An antibody Fv against a DUF6429 domain-containing protein

The binder covered a mostly helical surface of a DUF6429 domain-containing protein from Pseudomonadota. Acidic side chains and arginines lay close together there, beside a nonpolar stretch of leucine and alanine. Every structure and outcome below was computed, and none was tested in the laboratory.

Target: MDSRTHIDTDRIDEAVLALLWLNRSTTGTAWKGFDWSAMDRLHERGLISDPARKAKSVHLTDEGMAEAERLFNALFARP

Starting design: VH: EVQLVESGGGLVKPGGSLKLSCAASGFTVKNYRTSWVRQTPEKRLEWVAMISSDEGNKYYPDSVKGRFTISRDNAKNTLYLQMSSLRSEDTAMYYCARGWLLDSLDYWGQGTLVTVSS VL: DIQMTQSPASQSASLGESVTITCLASQTIYNYLAWYQQKPGKSPQLLIYAASFLADGVPSRFSGSGSGTKFSFKISSLQAEDFVSYYCQQTLNTPYTFGGGTKLEIK

In silico complex, binder last:
């Protein structure tokens, strides 16, 4: 069975982006510690810098930072 | 500015087919989950299809599963809804909508009317 | 399928009053609940996502609360343009079902 046909990767990418926001530095960088495919998709969407670089972290773009904060609050913060 | 414009609605007899289009501008459809939602003459809203951003997942309620197919053309930035075996209860205003945070629908088109009648 | 029971189906109120609309889910949907406004002849517009967060540009007189199975939507200090229809939608699991709607009418 191809497991990708039963996995909603958009939901994975939302979780990863929210957790990148949680772990961000004061300058908007976050350690690479999540699924590479999810990180690649987030980069393709313009939400984070290129995870394929040698640096141990990525930068959340302005759009990525705003989206990540909203996702984190919606998923994890008490309303 | 984000816009969605539906087209392709019309009058069709039961058992017939239609293909609806939704032209998107102001965003790239391949980066978003997108849905079709219909509103019946009784003003009930029914979600009828969604396509994931990578197109790997397409979702339908049982009421339309096997009869409706969502698709998109990323080069044209356009969504489609292929409808077949149409029934009178499929009569509705059909909207396309962009998926946003937690699958809320933040932008909707103005709709295209589908009437299924003999 | 998750059923959404929205009440009341209609509600009369005067300018400046507050109203509350309720949606009940047949099983927990956590906070995966959106609220929409629909003006006559127009498509729905998102007001609230994740049960309680205002979408951009939505006036602060609108608010939402709840989690699990019971959700409330409140309009404080009703304005003339608020006397239209409102819908909830659960967005946890497909099919993403809507409530039956509430038409708000001026007294």
């Amino acid at each position: 069975m191809d497991s990708r046909t039963h996995i909603d990767t958009d939901r994975i990418d939302e979780a990863v982006l929210a957790l990148l926001w949680l772990n961000r530095s004061t300058t908007g960088t976050a350690w690479k510690g999540f699924d590479w495919s999810a990180m690649d998709r987030l980069h393709e969407r313009g939400l984070i810098s290129d995870p394929a670089r040698k640096a141990k972290s990525v930068h959340l773009t302005d759009e990525g930072m705003a989206e990540a904060e909203r996702l984190f609050n919606a998923l994890f913060a008490r309303p | 500015e984000v816009q969605l414009v539906e087209s392709g609605g019309g009058l069709v007899k039961p058992g017939g087919s239609l293909k609806l289009s939704c032209a998107a501008s102001g965003f790239t459809v391949k980066n978003y989950r997108t849905s079709w939602v219909r509103q019946t003459p009784e003003k009930r809203l029914e979600w009828v299809a969604m396509i994931s951003s990578d197109e790997g997942n397409k979702y339908y309620p049982d009421s339309v599963k096997g009869r409706f197919t969502i698709s998109r053309d990323n080069a044209k930035n356009t969504l489609y809804l292929q409808m077949s075996s149409l029934r009178s209860e499929d009569t509705a205003m059909y909207y396309c909508a962009r998926g946003w945070l937690l699958d809320s629908l933040d932008y909707w088109g103005q709709g295209t009317l589908v009437t299924v009648s003999s | 399928d998750i059923q959404m029971t929205q009440s009341p189906a209609s509600q009369s109120a005067s300018l400046g009053e507050s109203v509350t609309i309720t949606c009940l889910a047949s099983q927990t949907i956590y906070n995966y609940l959106a609220w929409y406004q629909q003006k006559p002849g127009k498509s729905p517009q998102l007001l609230i996502y994740a049960a309680s967060f205002l979408a951009d540009g939505v006036p602060s007189r609108f608010s939402g609360s709840g989690s699990g199975t019971k959700f409330s939507f409140k309009i404080s200090s009703l304005q003339a343009e608020d006397f239209v229809s409102y819908y909830c939608q659960q967005t946890l699991n497909t099919p993403y079902t809507f409530g039956g709607g509430t038409k708000l009418e001026i007294k």

Residues are numbered sequentially along each chain. Binder residues are marked heavy-chain or light-chain, and unmarked residues belong to the target. Each variant was built on, and compared with, the best design so far.

The first edit was heavy-chain N31D, at a CDR-H1 asparagine that rested against R45. Modeling suggested that the binder lost affinity, and the edit was dropped. No reliable bound arrangement emerged. Aspartate might seem a natural partner for R45, but neighboring E44 may have repelled it.

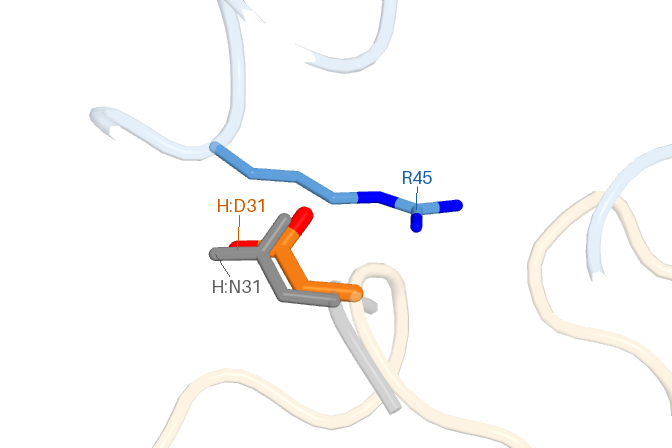
Heavy-chain N31D near R45, with the old side chain in gray, the new one in orange and target residues in blue. Each close-up shows one of several predicted models, with close polar atoms joined by dashes; the description keeps to bonds found in a majority of the models.

Light-chain S52K replaced a CDR-L2 serine that had no lasting contact with the target. The result was no real shift in predicted binding, so serine stayed. The lysine hydrogen-bonded to the R78 backbone and lay against P79, which light-chain S67 also reached. Contacts with this possibly mobile chain end seemed to be worth little.

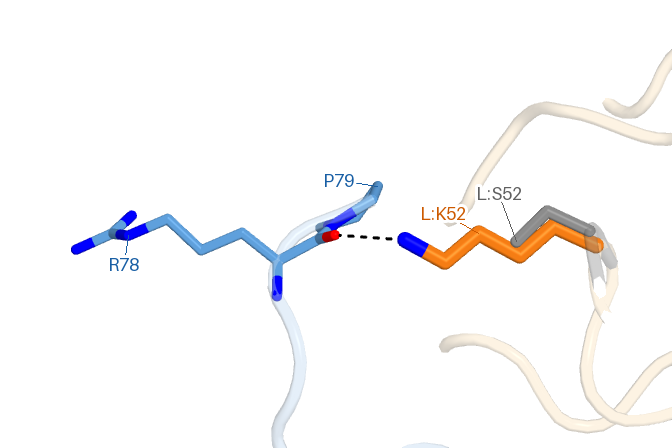
Light-chain S52K with R78 and P79.

Heavy-chain N31L/Y32H came together with light-chain L92W. The asparagine touched R45, the tyrosine had no stable partner, and the CDR-L3 leucine hydrogen-bonded to R11 through its backbone. The computed verdict was improved binding, and all three edits were carried forward. Heavy-chain L31 still lay against R45, while neither other new residue held a contact. Leucine may suit the hydrocarbon part of an arginine, but the contacts neither explained the gain nor singled out an edit.

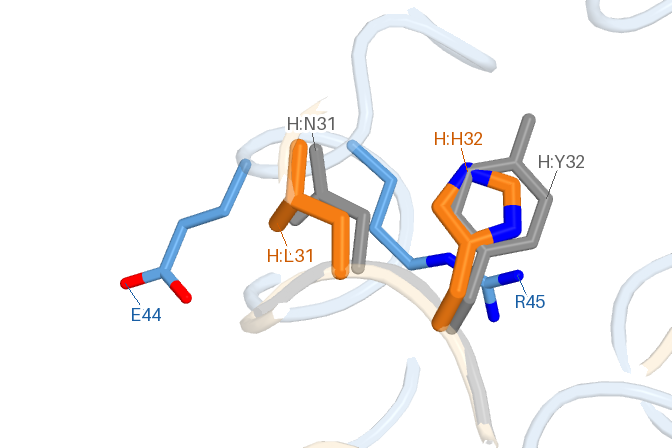
Heavy-chain N31L/Y32H beside E44 and R45.

Light-chain F53Q removed a CDR-L2 ring that lay across N73 and A74. The modeled complex weakened, and phenylalanine was kept. Glutamine found no stable contact, and the salt bridge from light-chain D56 to R70 disappeared. A flat ring probably covered this part of the helix better than a flexible polar chain.

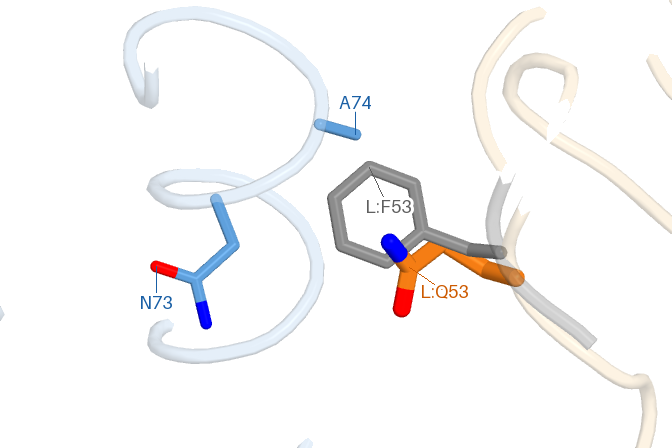
Light-chain F53Q with N73 and A74.

Heavy-chain D103G removed a CDR-H3 aspartate that formed a salt bridge with R11. The binder was predicted to gain affinity, making this the best design so far. Glycine made no lasting contact, but light-chain W92 now settled against R11. Heavy-chain S53 lost its backbone hydrogen bond to D10, and light-chain A50 drew back from A74. Removing the aspartate may have freed R11 to meet the tryptophan, or let the loop relax. A salt bridge does not always repay the cost of stripping water from its charges.

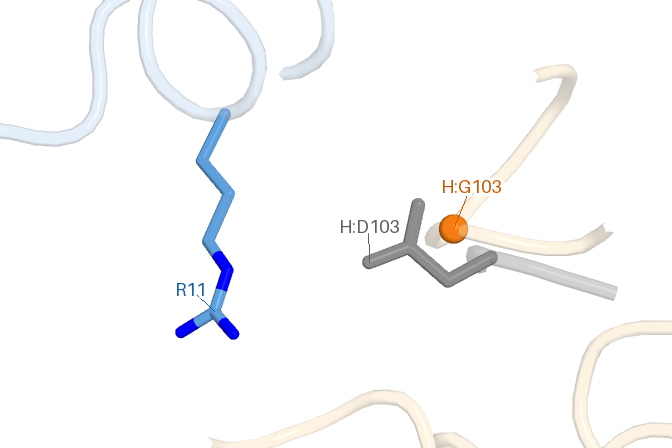
Heavy-chain D103G near R11.

Heavy-chain L31F/H32N/L102N altered two loops. The first leucine contacted E44 and R45, and the histidine grazed R45. The CDR-H3 leucine covered A74 and L75 while its backbone hydrogen-bonded to E14. What followed was a steep decline in predicted binding, and the variant was discarded. It could not be placed reliably on the target. Putting polar asparagine against nonpolar A74 and L75 was a plausible cause, though the CDR-H1 edits could have contributed.

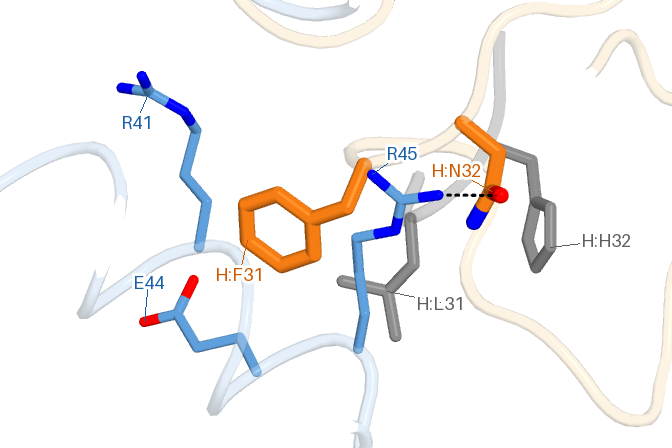
Heavy-chain L31F/H32N with R41, E44 and R45.

Light-chain W92T replaced the tryptophan that now leaned on R11 and hydrogen-bonded to it through the backbone. The modeled verdict was reduced binding, so tryptophan remained. Threonine kept the backbone bond but lost the packing, and heavy-chain S53 regained its backbone bond to D10. This single edit suggested that the large ring mattered, as aromatic faces pair well with arginine's flat, charged end.

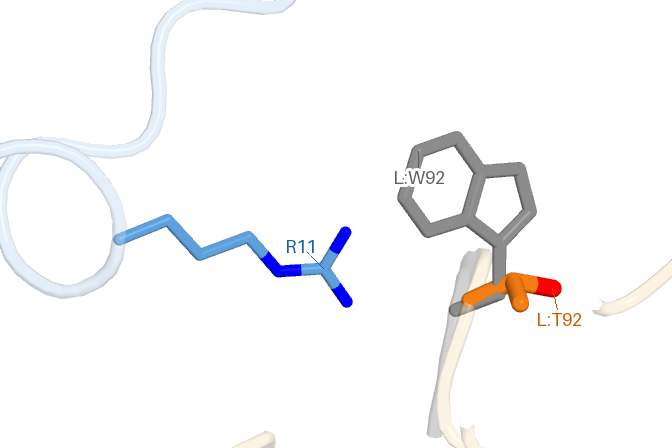
Light-chain W92T beside R11.

Heavy-chain G99K/D106G changed two CDR-H3 residues, neither in regular contact with the target. With these edits the computed complex strengthened, and both joined the best design so far. The lysine lay along D10 and formed a salt bridge with E14, while the new glycine had no stable partner. Heavy-chain S53 gained a hydrogen bond to R45, and heavy-chain K30 lost its salt bridge to E44. Placing a positive charge between two acids was the likeliest benefit, but removing the aspartate may also have helped.

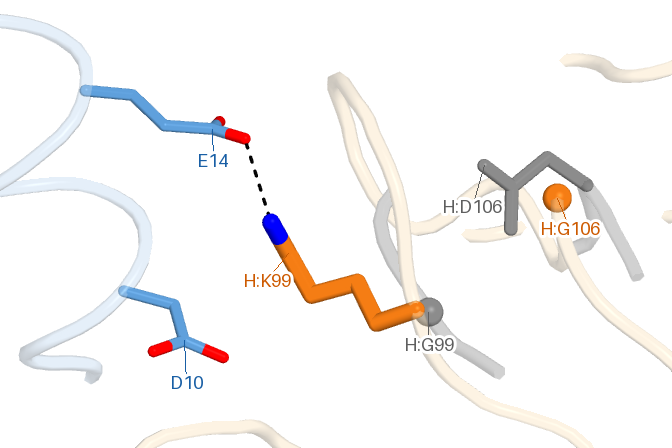
Heavy-chain G99K/D106G with D10 and E14.

Heavy-chain L101F/L102P replaced adjacent leucines. The first contacted E67, R70 and L71, and the second covered A74 and L75 and hydrogen-bonded to E14 through its backbone. Modeling suggested a large loss of affinity, and both leucines stayed. No trustworthy complex was obtained. Proline lacks the backbone NH that could donate a bond to E14, and phenylalanine may have been too bulky. Either could have disrupted the fit.

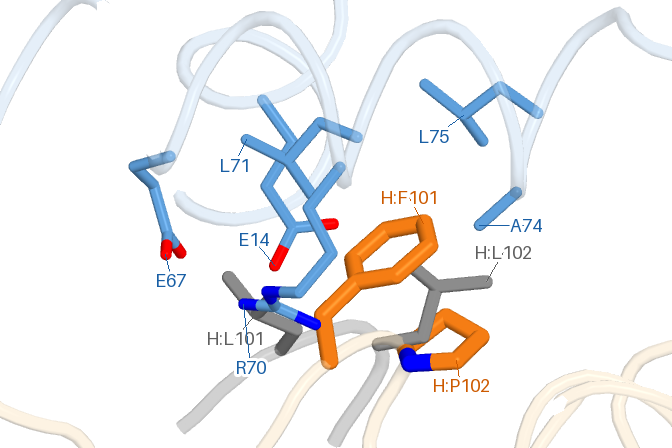
Heavy-chain L101F/L102P with E14, E67, R70, L71, A74 and L75.

Light-chain F53Y added a hydroxyl to the ring lying over N73 and A74. Predicted binding hardly moved, and the edit was not adopted. Tyrosine kept both contacts and added a hydrogen bond to the N73 backbone. Taken with the glutamine variant, this suggested that the ring did the work, while the extra bond perhaps only replaced one to water.

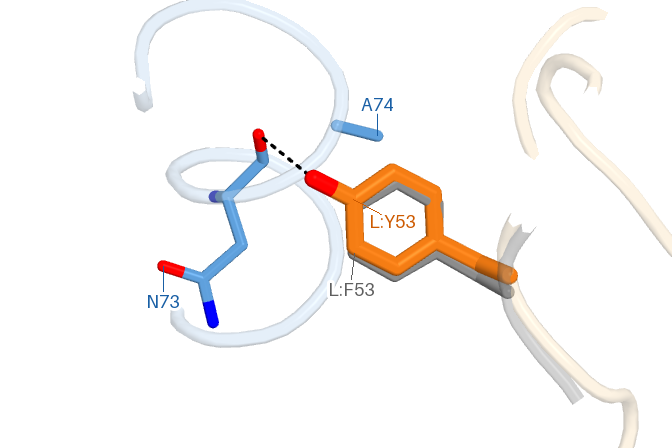
Light-chain F53Y with N73 and A74.

Heavy-chain K99R exchanged the lysine that lay along D10 and paired with E14. The computed verdict was essentially unchanged binding, so lysine was retained. Arginine made the same contacts, although heavy-chain S53 lost its hydrogen bond to D10. Either long, positive side chain apparently suited this acidic spot.

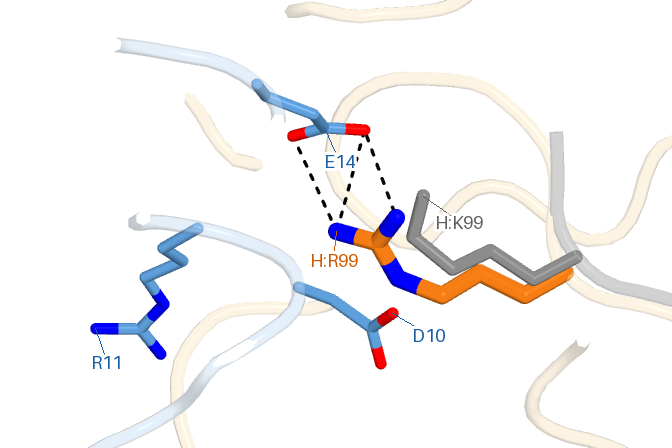
Heavy-chain K99R with D10, R11 and E14.

Heavy-chain D54E was combined with light-chain A50R. The CDR-H2 aspartate touched and hydrogen-bonded to T9, while the alanine only brushed A74. The modeled complex weakened sharply, and neither edit was kept. Glutamate left T9 for R41 and came close to the like-charged E44. Arginine pressed against A74 and hydrogen-bonded to its backbone, a bond that light-chain N31 lost. Heavy-chain L102 shifted off A74 toward E14 and L71. Both charge repulsion and crowding at A74 were plausible causes.

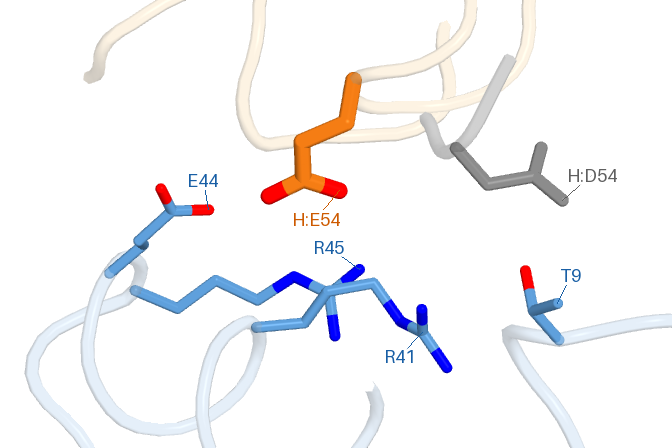
Heavy-chain D54E with T9, R41, E44 and R45.

Light-chain Y49E changed a framework tyrosine that only skimmed R70 and A74. The binder was predicted to lose much of its affinity, so tyrosine stayed. No dependable binding mode was found. Such light contacts did not explain the size of the loss, though the ring may have supported the neighboring loops in a way glutamate could not.

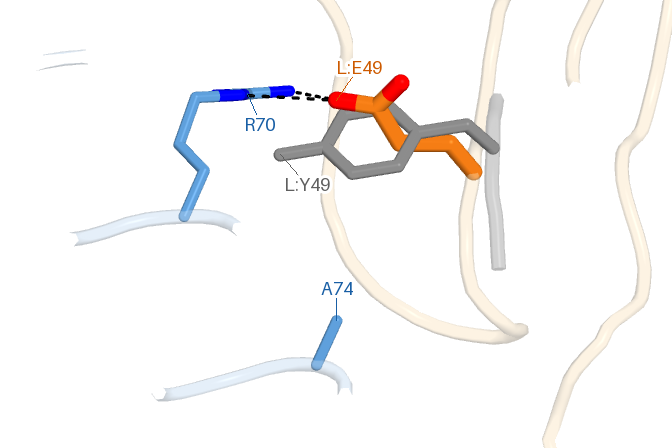
Light-chain Y49E near R70 and A74.

Heavy-chain L31Q/L101D came with light-chain Y32E. The first leucine contacted E44 and R45, with a backbone hydrogen bond to R45. The second lay against E67, R70 and L71, and the tyrosine grazed R11 and L75. Predicted binding fell steeply, and the variant was set aside. Its position on the target was uncertain. An aspartate beside E67 and nonpolar L71 looked unfavorable, but all three edits traded hydrophobic surface for polarity, so blame could not be assigned.

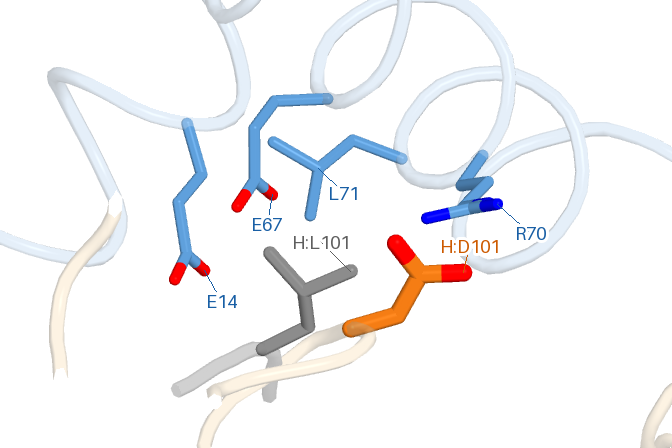
Heavy-chain L101D with E14, E67, R70 and L71.

Heavy-chain R33K/L102K replaced a CDR-H1 arginine that formed salt bridges with D8 and D10, and the leucine that covered A74 and L75 and bonded to E14. The computed verdict was greatly reduced binding, and both edits were rejected. The variant had no convincing bound structure. Lysine may span two acids less well than arginine, and a charge over A74 and L75 would probably be costly to bury.

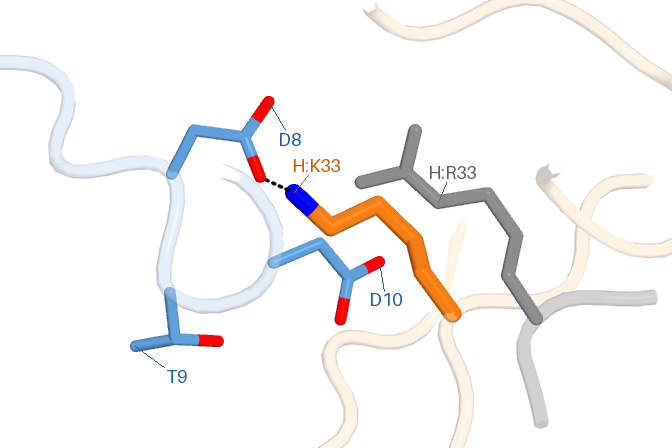
Heavy-chain R33K with D8, T9 and D10.

The best design overall carried heavy-chain N31L/Y32H/G99K/D103G/D106G and light-chain L92W. It was predicted to bind far better than the starting design, with moderate confidence in the modeled interface.

Final design: VH: EVQLVESGGGLVKPGGSLKLSCAASGFTVKLHRTSWVRQTPEKRLEWVAMISSDEGNKYYPDSVKGRFTISRDNAKNTLYLQMSSLRSEDTAMYYCARKWLLGSLGYWGQGTLVTVSS VL: DIQMTQSPASQSASLGESVTITCLASQTIYNYLAWYQQKPGKSPQLLIYAASFLADGVPSRFSGSGSGTKFSFKISSLQAEDFVSYYCQQTWNTPYTFGGGTKLEIK

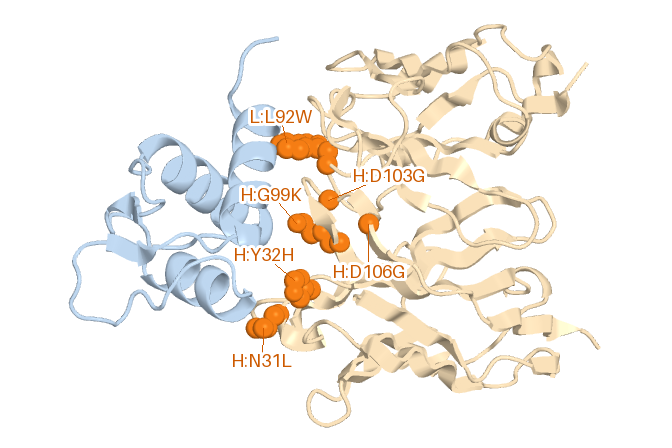
The whole final complex, with the target in pale blue, the binder in pale orange and side chains that differ from the start as orange spheres.

The predictions favored positive side chains facing the target's acidic patch, with heavy-chain R33 at D8 and D10, and lysine or arginine at heavy-chain position 99 for E14. They favored leucines at heavy-chain positions 101 and 102 over L71, A74 and L75, and at heavy-chain position 31 beside R45. Heavy-chain S53 and D54 supplied hydrogen bonds around T9 and D10. Most of these preferences rested on contacts or combined edits.

Single edits gave firmer support for aromatic rings: light-chain W92 against R11, phenylalanine or tyrosine at light-chain position 53 over N73 and A74, and light-chain Y49 in the framework. They also favored glycine over aspartate at heavy-chain position 103. The predictions argued against adding acids merely because a target arginine was near and, more tentatively, against polar groups or proline over the nonpolar stretch. Extra hydrogen bonds at the rim brought no predicted gain.